# Mutating a nanobody against 6-O-methylguanine DNA methyltransferase

The target was 6-O-methylguanine DNA methyltransferase from the Bacteroidota/Chlorobiota group.

Target sequence: MAGSTSFFEQVWAVVAEIPPGRVTTYGDIAEHLGRRGAARTVGWALNEAVGTGLPCHRVVNRNGELTGRRHFETPHVMEERLRSEGVTFVGPNRVALDEHRWTPGKKNP

Starting nanobody sequence: EVQLVESGGGVVQPGGSLRLSCAASGFRSVVLKDYWYRQAAGIERELIASISARGYTKYVDSVKGRFTISRDNSENTMYLQMNSLRAEDTGLYYCASTRLIRRGGKLVLVDYWGQGTLVTVSS

This is the structural model for those sequences.
Amino acid sequence: MAGSTSFFEQVWAVVAEIPPGRVTTYGDIAEHLGRRGAARTVGWALNEAVGTGLPCHRVVNRNGELTGRRHFETPHVMEERLRSEGVTFVGPNRVALDEHRWTPGKKNP
Amino acid sequence: EVQLVESGGGVVQPGGSLRLSCAASGFRSVVLKDYWYRQAAGIERELIASISARGYTKYVDSVKGRFTISRDNSENTMYLQMNSLRAEDTGLYYCASTRLIRRGGKLVLVDYWGQGTLVTVSS
């Protein structure tokens, strides 16, 4: 398609689809977009969008850790939003990933 | 700034069809979700259909099976195909879009609204 969509823009479109109460990982997004190994770049795209209303709080690392939390207004915002959506935790700043994982690319299951 | 303009409204008989269009123009933006709302006289504006950036669609029960939302990214236009129209579908139809834009070097999420196009289903 001629109208190029940057990798950052593609990341934001995927993040917008993450349902409340679900989480995905930087790696899952990177793999879905065909760039396995680009999880750090996914993180950079999300850091730019924190505070916009995009659900950046629903993206965690492969271990379920809230590694992006320092980019929110306070380091507690990410956890508070996830808890309010029903996400459960297995430790400090670590979600129960197995219970809440959403995989990008599932259309009309 | 992004502007949304609806077109395709008009007067139709019950059982008829209309196709509404919503053309976007203005600043470059990233579409996150597009919507159709309708408003009958004296009633709150209701969401009737949506389509995500990835193409996932949702409809309220009253239009499911009769209306189809779609988007043409190459034309920056989305559509609402309305079939089997009923008198209760009469109202002002608005498109809306949630988009990311860059404003003053900063990324912001903005909801845009069209001005509405009137659909009248007369028996």

Every judgment of binding here came from a prediction of the interface, so structures and outcomes alike were computed rather than measured.

## Round 1: Y56L and L107Y

The starting nanobody, as the first working design, received Y56L in CDR2 and L107Y in CDR3, and predicted affinity decreased. Tyr56 had rested against the target's Glu17 and Lys107, whereas leucine found no lasting partner. Leu107 had touched the target's Trp12, Glu48 and Ala49, of which tyrosine kept only Trp12.

The binder's Leu32 also lost target Leu54, and its Arg102 lost a salt bridge to target Glu48. Neither mutation could be blamed alone, and both were dropped.

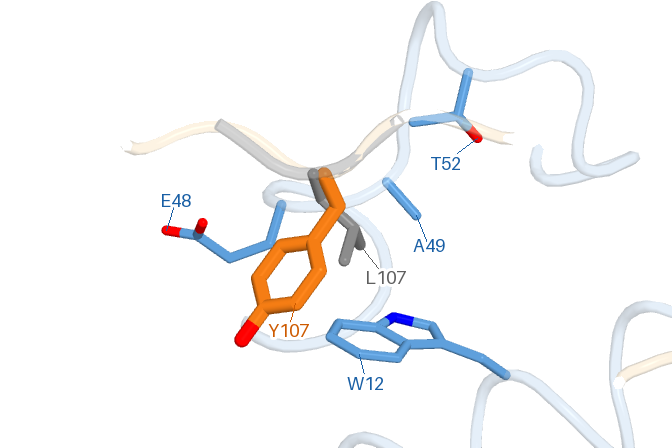
L107Y is shown near target Trp12, Glu48, Ala49 and Thr52, with the old side chain gray, the new one orange and the target's residues blue. In every panel, a dashed line is a polar contact in that particular model; the text goes by what most predictions agree on, which may be fewer bonds.

## Round 2: L100F

L100F, in CDR3, sharply decreased predicted affinity. Leu100 had lain against the target's Trp12, a natural pairing of an aliphatic side chain with an indole ring. The variant could not be placed reliably on the target. Phenylalanine is also hydrophobic, so its larger, flatter shape may have been the difficulty. Leucine stayed.

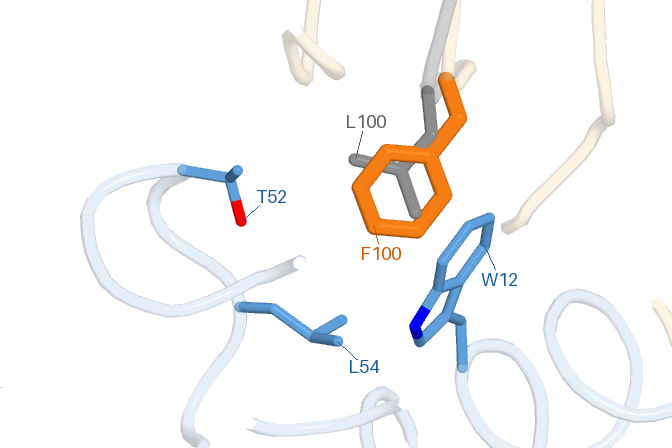
L100F is shown with target Trp12, Thr52 and Leu54.

## Round 3: L100N

With L100N, predicted affinity again fell steeply, and no trustworthy binding arrangement emerged. Asparagine is close to leucine in size, but its polar amide is costly to bury against a ring like that of target Trp12. Together, the two substitutions suggested that this position needed both leucine's shape and its nonpolar character, and the working design kept it.

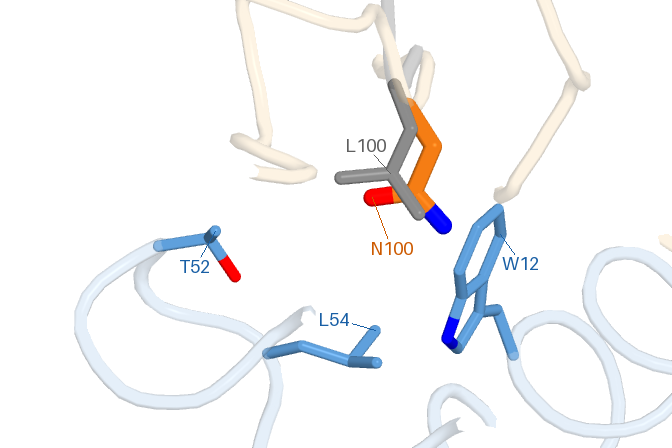
The L100N variant is overlaid on the earlier design's pose, beside target Trp12, Thr52 and Leu54.

## Round 4: A53I

A large decrease in predicted affinity followed A53I in CDR2. The binder's Ala53 had met the target's Ala13, a pairing of small side chains that lets backbones approach closely. Branched isoleucine may have been too bulky, although the variant's placement was too uncertain to show a clash. The mutation was discarded.

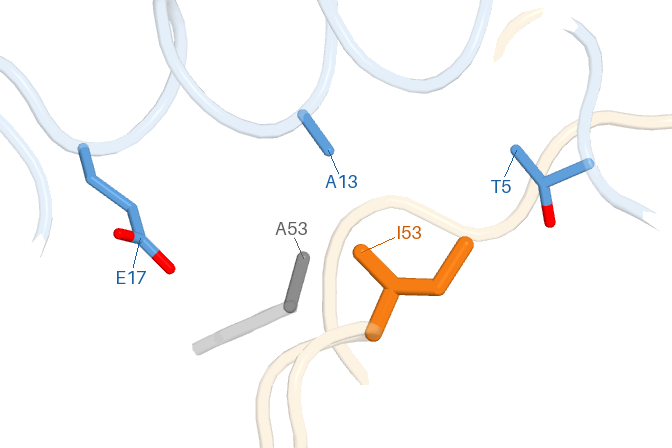
A53I appears with target Thr5, Ala13 and Glu17.

## Round 5: R102G

The CDR3 mutation R102G lowered predicted affinity greatly. Arg102 had formed a salt bridge with Glu48 on a target helix, and the glycine variant had no dependable modelled position. Glycine removes the positive charge and loosens the backbone, and either effect could have mattered. Arginine was retained.

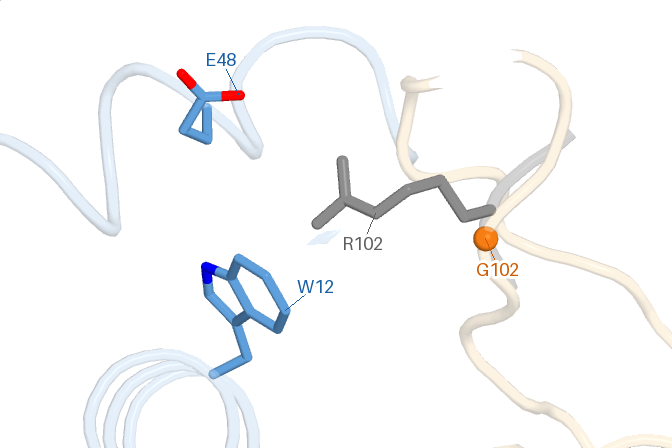
R102G is drawn with target Trp12 and Glu48.

## Round 6: L109F

Predicted affinity dropped markedly with L109F in CDR3. Leu109 had nestled against the target loop formed by Thr52, Gly53 and Leu54. A rigid aromatic ring may have fitted that loop poorly, but the modelled complex was too uncertain to confirm this. The working design was unchanged.

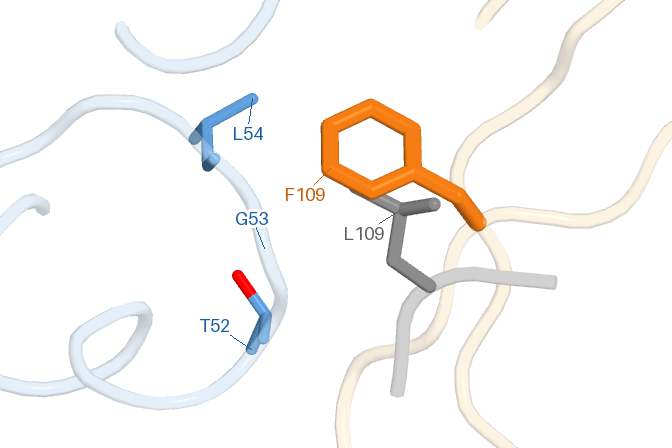
L109F is shown beside target Thr52, Gly53 and Leu54.

## Round 7: L109Q

L109Q decreased predicted affinity as well, though less severely. Leucine's contacts with target Thr52, Gly53 and Leu54 gave way to a complex with no reliable arrangement. Glutamine is flexible, but its polar tip was probably a poor substitute for a nonpolar surface against this loop. It was not adopted.

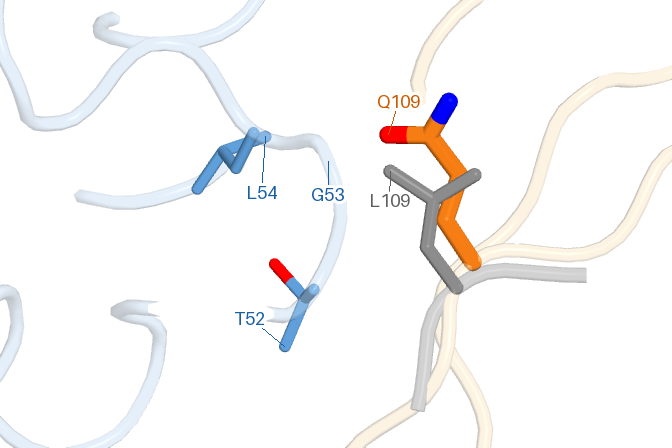
L109Q appears beside target Thr52, Gly53 and Leu54.

## Round 8: R54K and L107Y

Combining R54K in CDR2 with L107Y produced a large decrease in predicted affinity. Arg54 had leaned on target Glu17, made a backbone hydrogen bond with it and hydrogen-bonded to target His32. Leu107 had contacted target Trp12, Glu48 and Ala49.

The variant's own contacts could not be read with confidence. Lysine keeps arginine's charge but lacks its broad hydrogen-bonding group, and L107Y had now appeared in two unfavorable pairs. Neither effect was isolated, and both mutations were set aside.

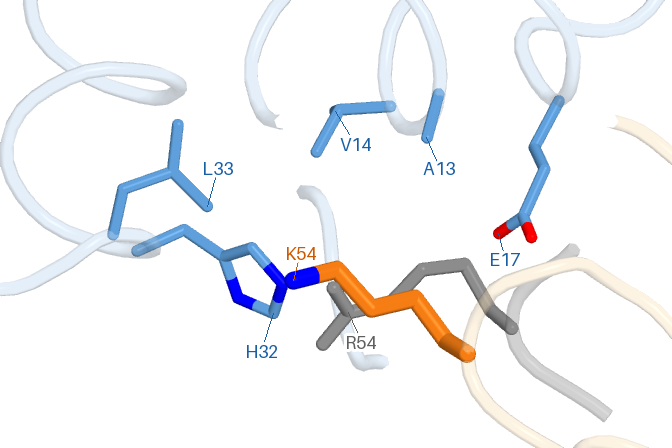
R54K is shown among target Ala13, Val14, Glu17, His32 and Leu33.

## Round 9: S52Y

S52Y, in CDR2, increased predicted affinity. Ser52 had touched target Glu17 and hydrogen-bonded to it. Tyrosine gave up that bond but spread across both Ala16 and Glu17 on the target helix. The binder's Leu32 also reached target Trp12, while its Arg54 gained target Ala13 and lost the backbone hydrogen bond with Glu17.

Broader packing apparently outweighed the lost hydrogen bonds, which often contribute little where water can replace them. S52Y entered the working design.

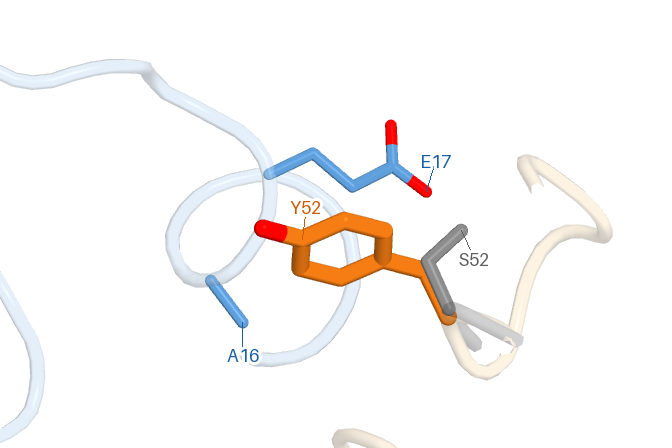
S52Y is drawn with target Ala16 and Glu17.

## Round 10: L109M

Predicted affinity rose with L109M. Methionine covered the same target residues as leucine, namely Thr52, Gly53 and Leu54, and the binder's Leu107 now reached Thr52 too. More pliable than phenylalanine, less polar than glutamine and unbranched unlike leucine, methionine may have followed the loop's contour better. It was carried forward alongside S52Y.

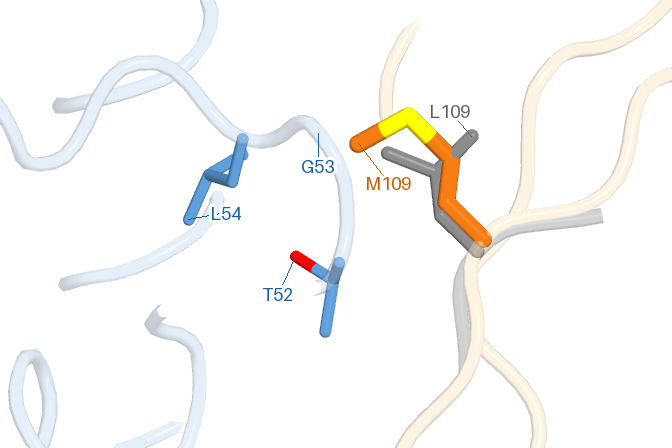
L109M is shown with target Thr52, Gly53 and Leu54.

## Round 11: R54Q

R54Q left predicted affinity essentially unchanged. In the working design, Arg54 lay against target Ala13, Val14, Glu17 and His32, with a salt bridge to Glu17 and a hydrogen bond to His32. Glutamine lost the salt bridge but preserved that hydrogen bond and the packing against Ala13, Val14 and Glu17. The positive charge therefore seemed dispensable here. With nothing gained, arginine remained.

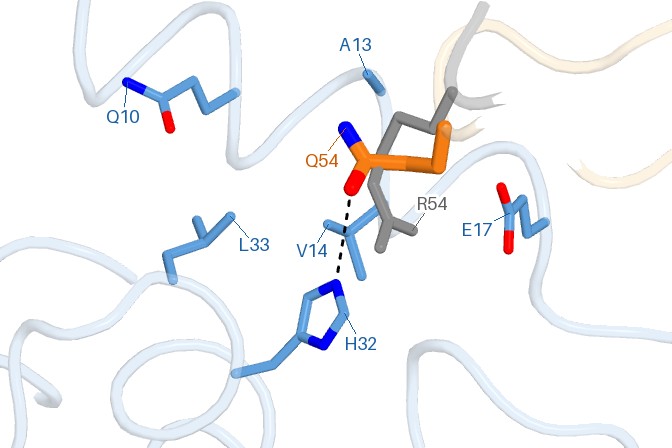
R54Q appears among target Gln10, Ala13, Val14, Glu17, His32 and Leu33.

## Round 12: L32T

The CDR1 mutation L32T caused a steep decrease in predicted affinity. Leu32 had spanned Trp12 and Ala16 on the target helix and Leu54 on the target loop, while the shorter, more polar threonine reached only Ala16. The binder's Arg54 regained its backbone hydrogen bond with target Glu17, but this evidently could not replace a hydrophobic link between helix and loop. Leucine was kept.

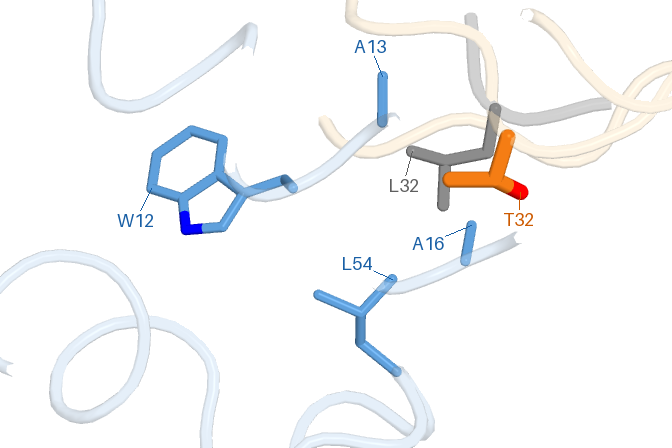
L32T is shown with target Trp12, Ala13, Ala16 and Leu54.

## Round 13: S29V

After S29V, also in CDR1, predicted affinity was far lower. Neither serine nor valine made persistent contact with the target, so the contacts did not explain the result. An effect on the shape of CDR1 was one possibility. The mutation was rejected.

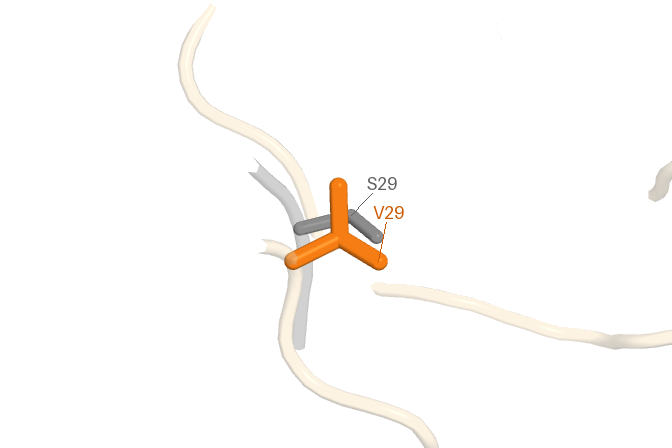
S29V is shown alone, with no target residue near enough to draw.

## Round 14: V108I

Predicted affinity held about steady with V108I in CDR3. Valine and isoleucine each only grazed the target's Thr52, so the extra carbon presumably had little surface to cover. The working design kept valine.

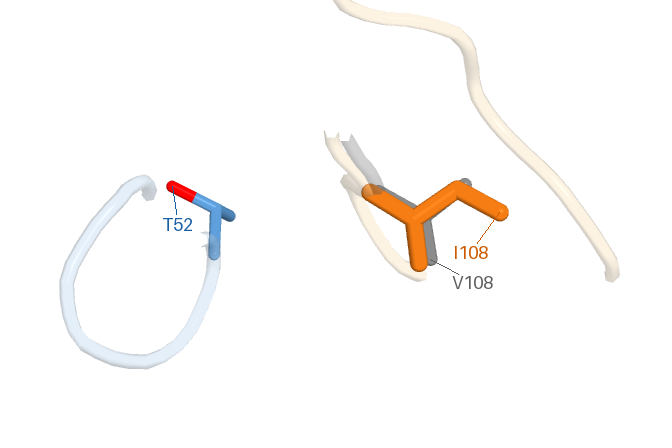
V108I is drawn beside target Thr52.

## Round 15: Y52S and M109R

Y52S and M109R together decreased predicted affinity substantially. Ser52 recovered its hydrogen bond to target Glu17 but gave up Ala16. Arg109 still met target Thr52 and Gly53 but lost Leu54, a hydrophobic residue ill suited to a charged neighbor.

Elsewhere, the binder's Leu32 lost target Ala16, its Ala53 took over from Arg54 against target Ala13, and Arg54 regained the backbone hydrogen bond with Glu17. Both mutations plausibly cost nonpolar packing, but this round could not separate their effects. Neither was kept.

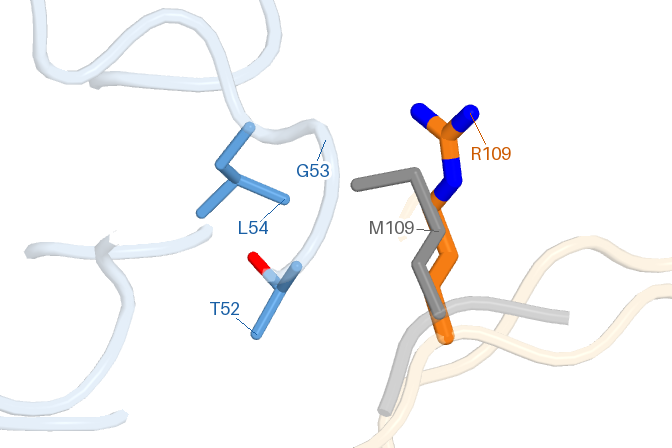
M109R appears with target Thr52, Gly53 and Leu54.

## Round 16: R28Y and Y56N

Pairing R28Y in CDR1 with Y56N in CDR2 increased predicted affinity. Arg28 had lacked a stable partner, whereas Tyr28 lay against the target's Glu9 and hydrogen-bonded to it. Tyrosine suits glutamate because its ring can cover the side chain's carbons while its hydroxyl can donate to the carboxylate.

Position 56 stayed peripheral, with tyrosine brushing target Lys107 before and asparagine brushing target Glu17 afterward. The binder's Arg54 stopped packing against Glu17. The new Glu9 contact was a plausible source of the gain, but neither mutation was tried alone. Both joined the working design.

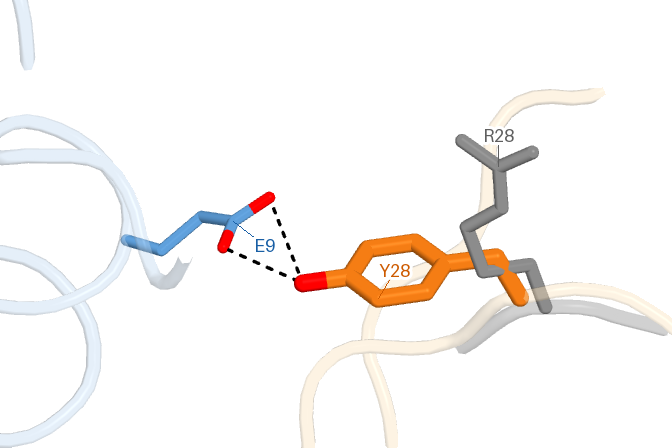
R28Y is shown with target Glu9.

## Round 17: Y52S

On its own, the reversion Y52S decreased predicted affinity. Serine again exchanged contact with target Ala16 for a hydrogen bond to Glu17. The binder's Asn56 also hydrogen-bonded to Glu17, and its Arg54 settled back against that residue, yet these additions did not compensate.

This supported the value of tyrosine's broader coverage, and Tyr52 stayed. The larger loss in round 15 suggested that M109R had done harm of its own, although the working designs differed.

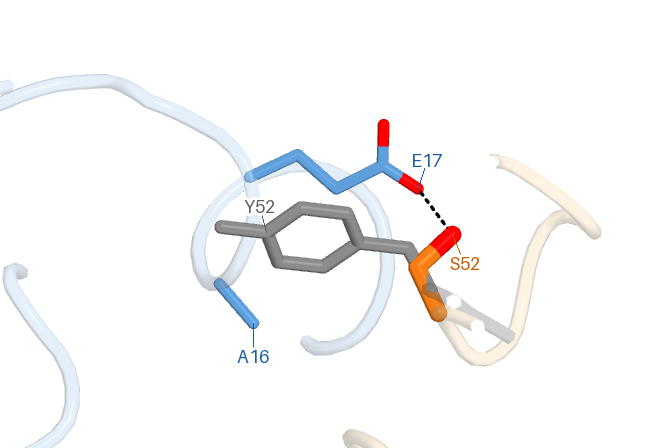
Y52S is drawn beside target Ala16 and Glu17.

## Round 18: M109Y

M109Y brought a large decrease in predicted affinity. Tyrosine contacted target Thr52, Gly53 and Leu54, as methionine had, but the binder's Leu107 lost Thr52 while its Arg54 regained packing against target Glu17. These modest shifts only partly explained the loss. Taken with L109F, it suggested that an aromatic ring fitted poorly here even when it reached the same residues. Methionine remained.

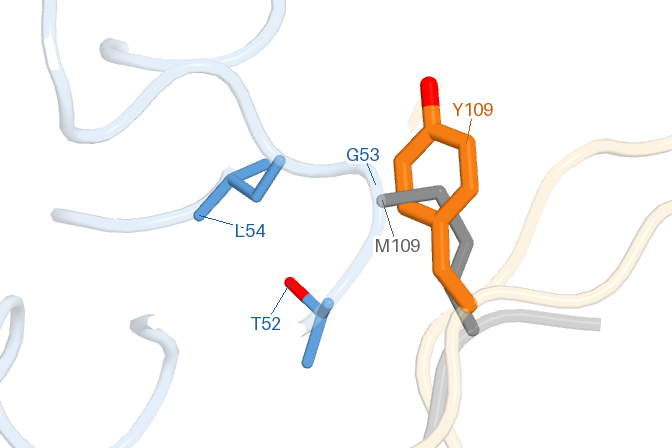
M109Y is shown beside target Thr52, Gly53 and Leu54.

## The final design: R28Y, S52Y, Y56N and L109M

The best design overall was the one reached in round 16, carrying R28Y, S52Y, Y56N and L109M. Its predicted affinity was far higher than the starting nanobody's, and its interface was modelled with confidence.

Final nanobody sequence: EVQLVESGGGVVQPGGSLRLSCAASGFYSVVLKDYWYRQAAGIERELIASIYARGNTKYVDSVKGRFTISRDNSENTMYLQMNSLRAEDTGLYYCASTRLIRRGGKLVMVDYWGQGTLVTVSS

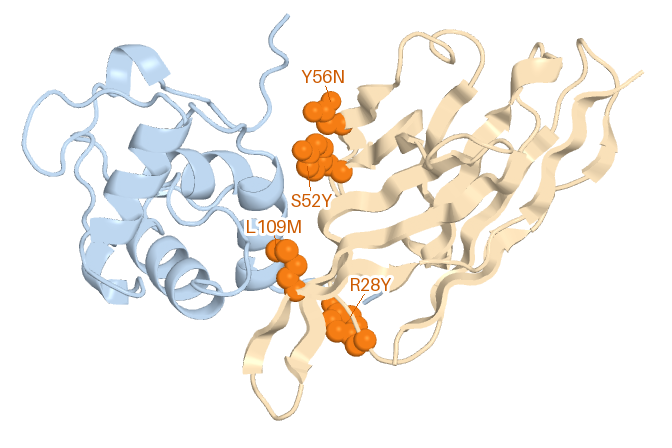
The whole final complex is shown with the target pale blue, the binder pale orange and the side chains that differ from the start as orange spheres.

## What the predictions favored

The predictions favored a binder that covered the target's Trp12, Ala16 and Thr52–Leu54 loop with nonpolar side chains. On the binder, Leu32 linked helix and loop, Leu100 and Leu107 met target Trp12, and flexible Met109 lay along the loop. At binder position 52, a tyrosine spanning target Ala16 and Glu17 was preferred to a small hydrogen-bonding serine.

Polar contacts completed the modelled interface. The binder's Arg102 paired with target Glu48, and either arginine or glutamine at binder position 54 hydrogen-bonded to target His32. The binder's Tyr28 joined its Val30 against target Glu9, although its benefit was seen only together with Y56N.

The binder changes to avoid, by these predictions, were aromatic or polar residues at 109, phenylalanine or asparagine at 100, a short polar residue at 32, bulky isoleucine at 53 and glycine at 102. Tyr107, Lys54 and Arg109 were suspect, but appeared only in paired mutations. Valine at 29 was also strongly disfavored, so even a position without steady target contact was not necessarily free to change.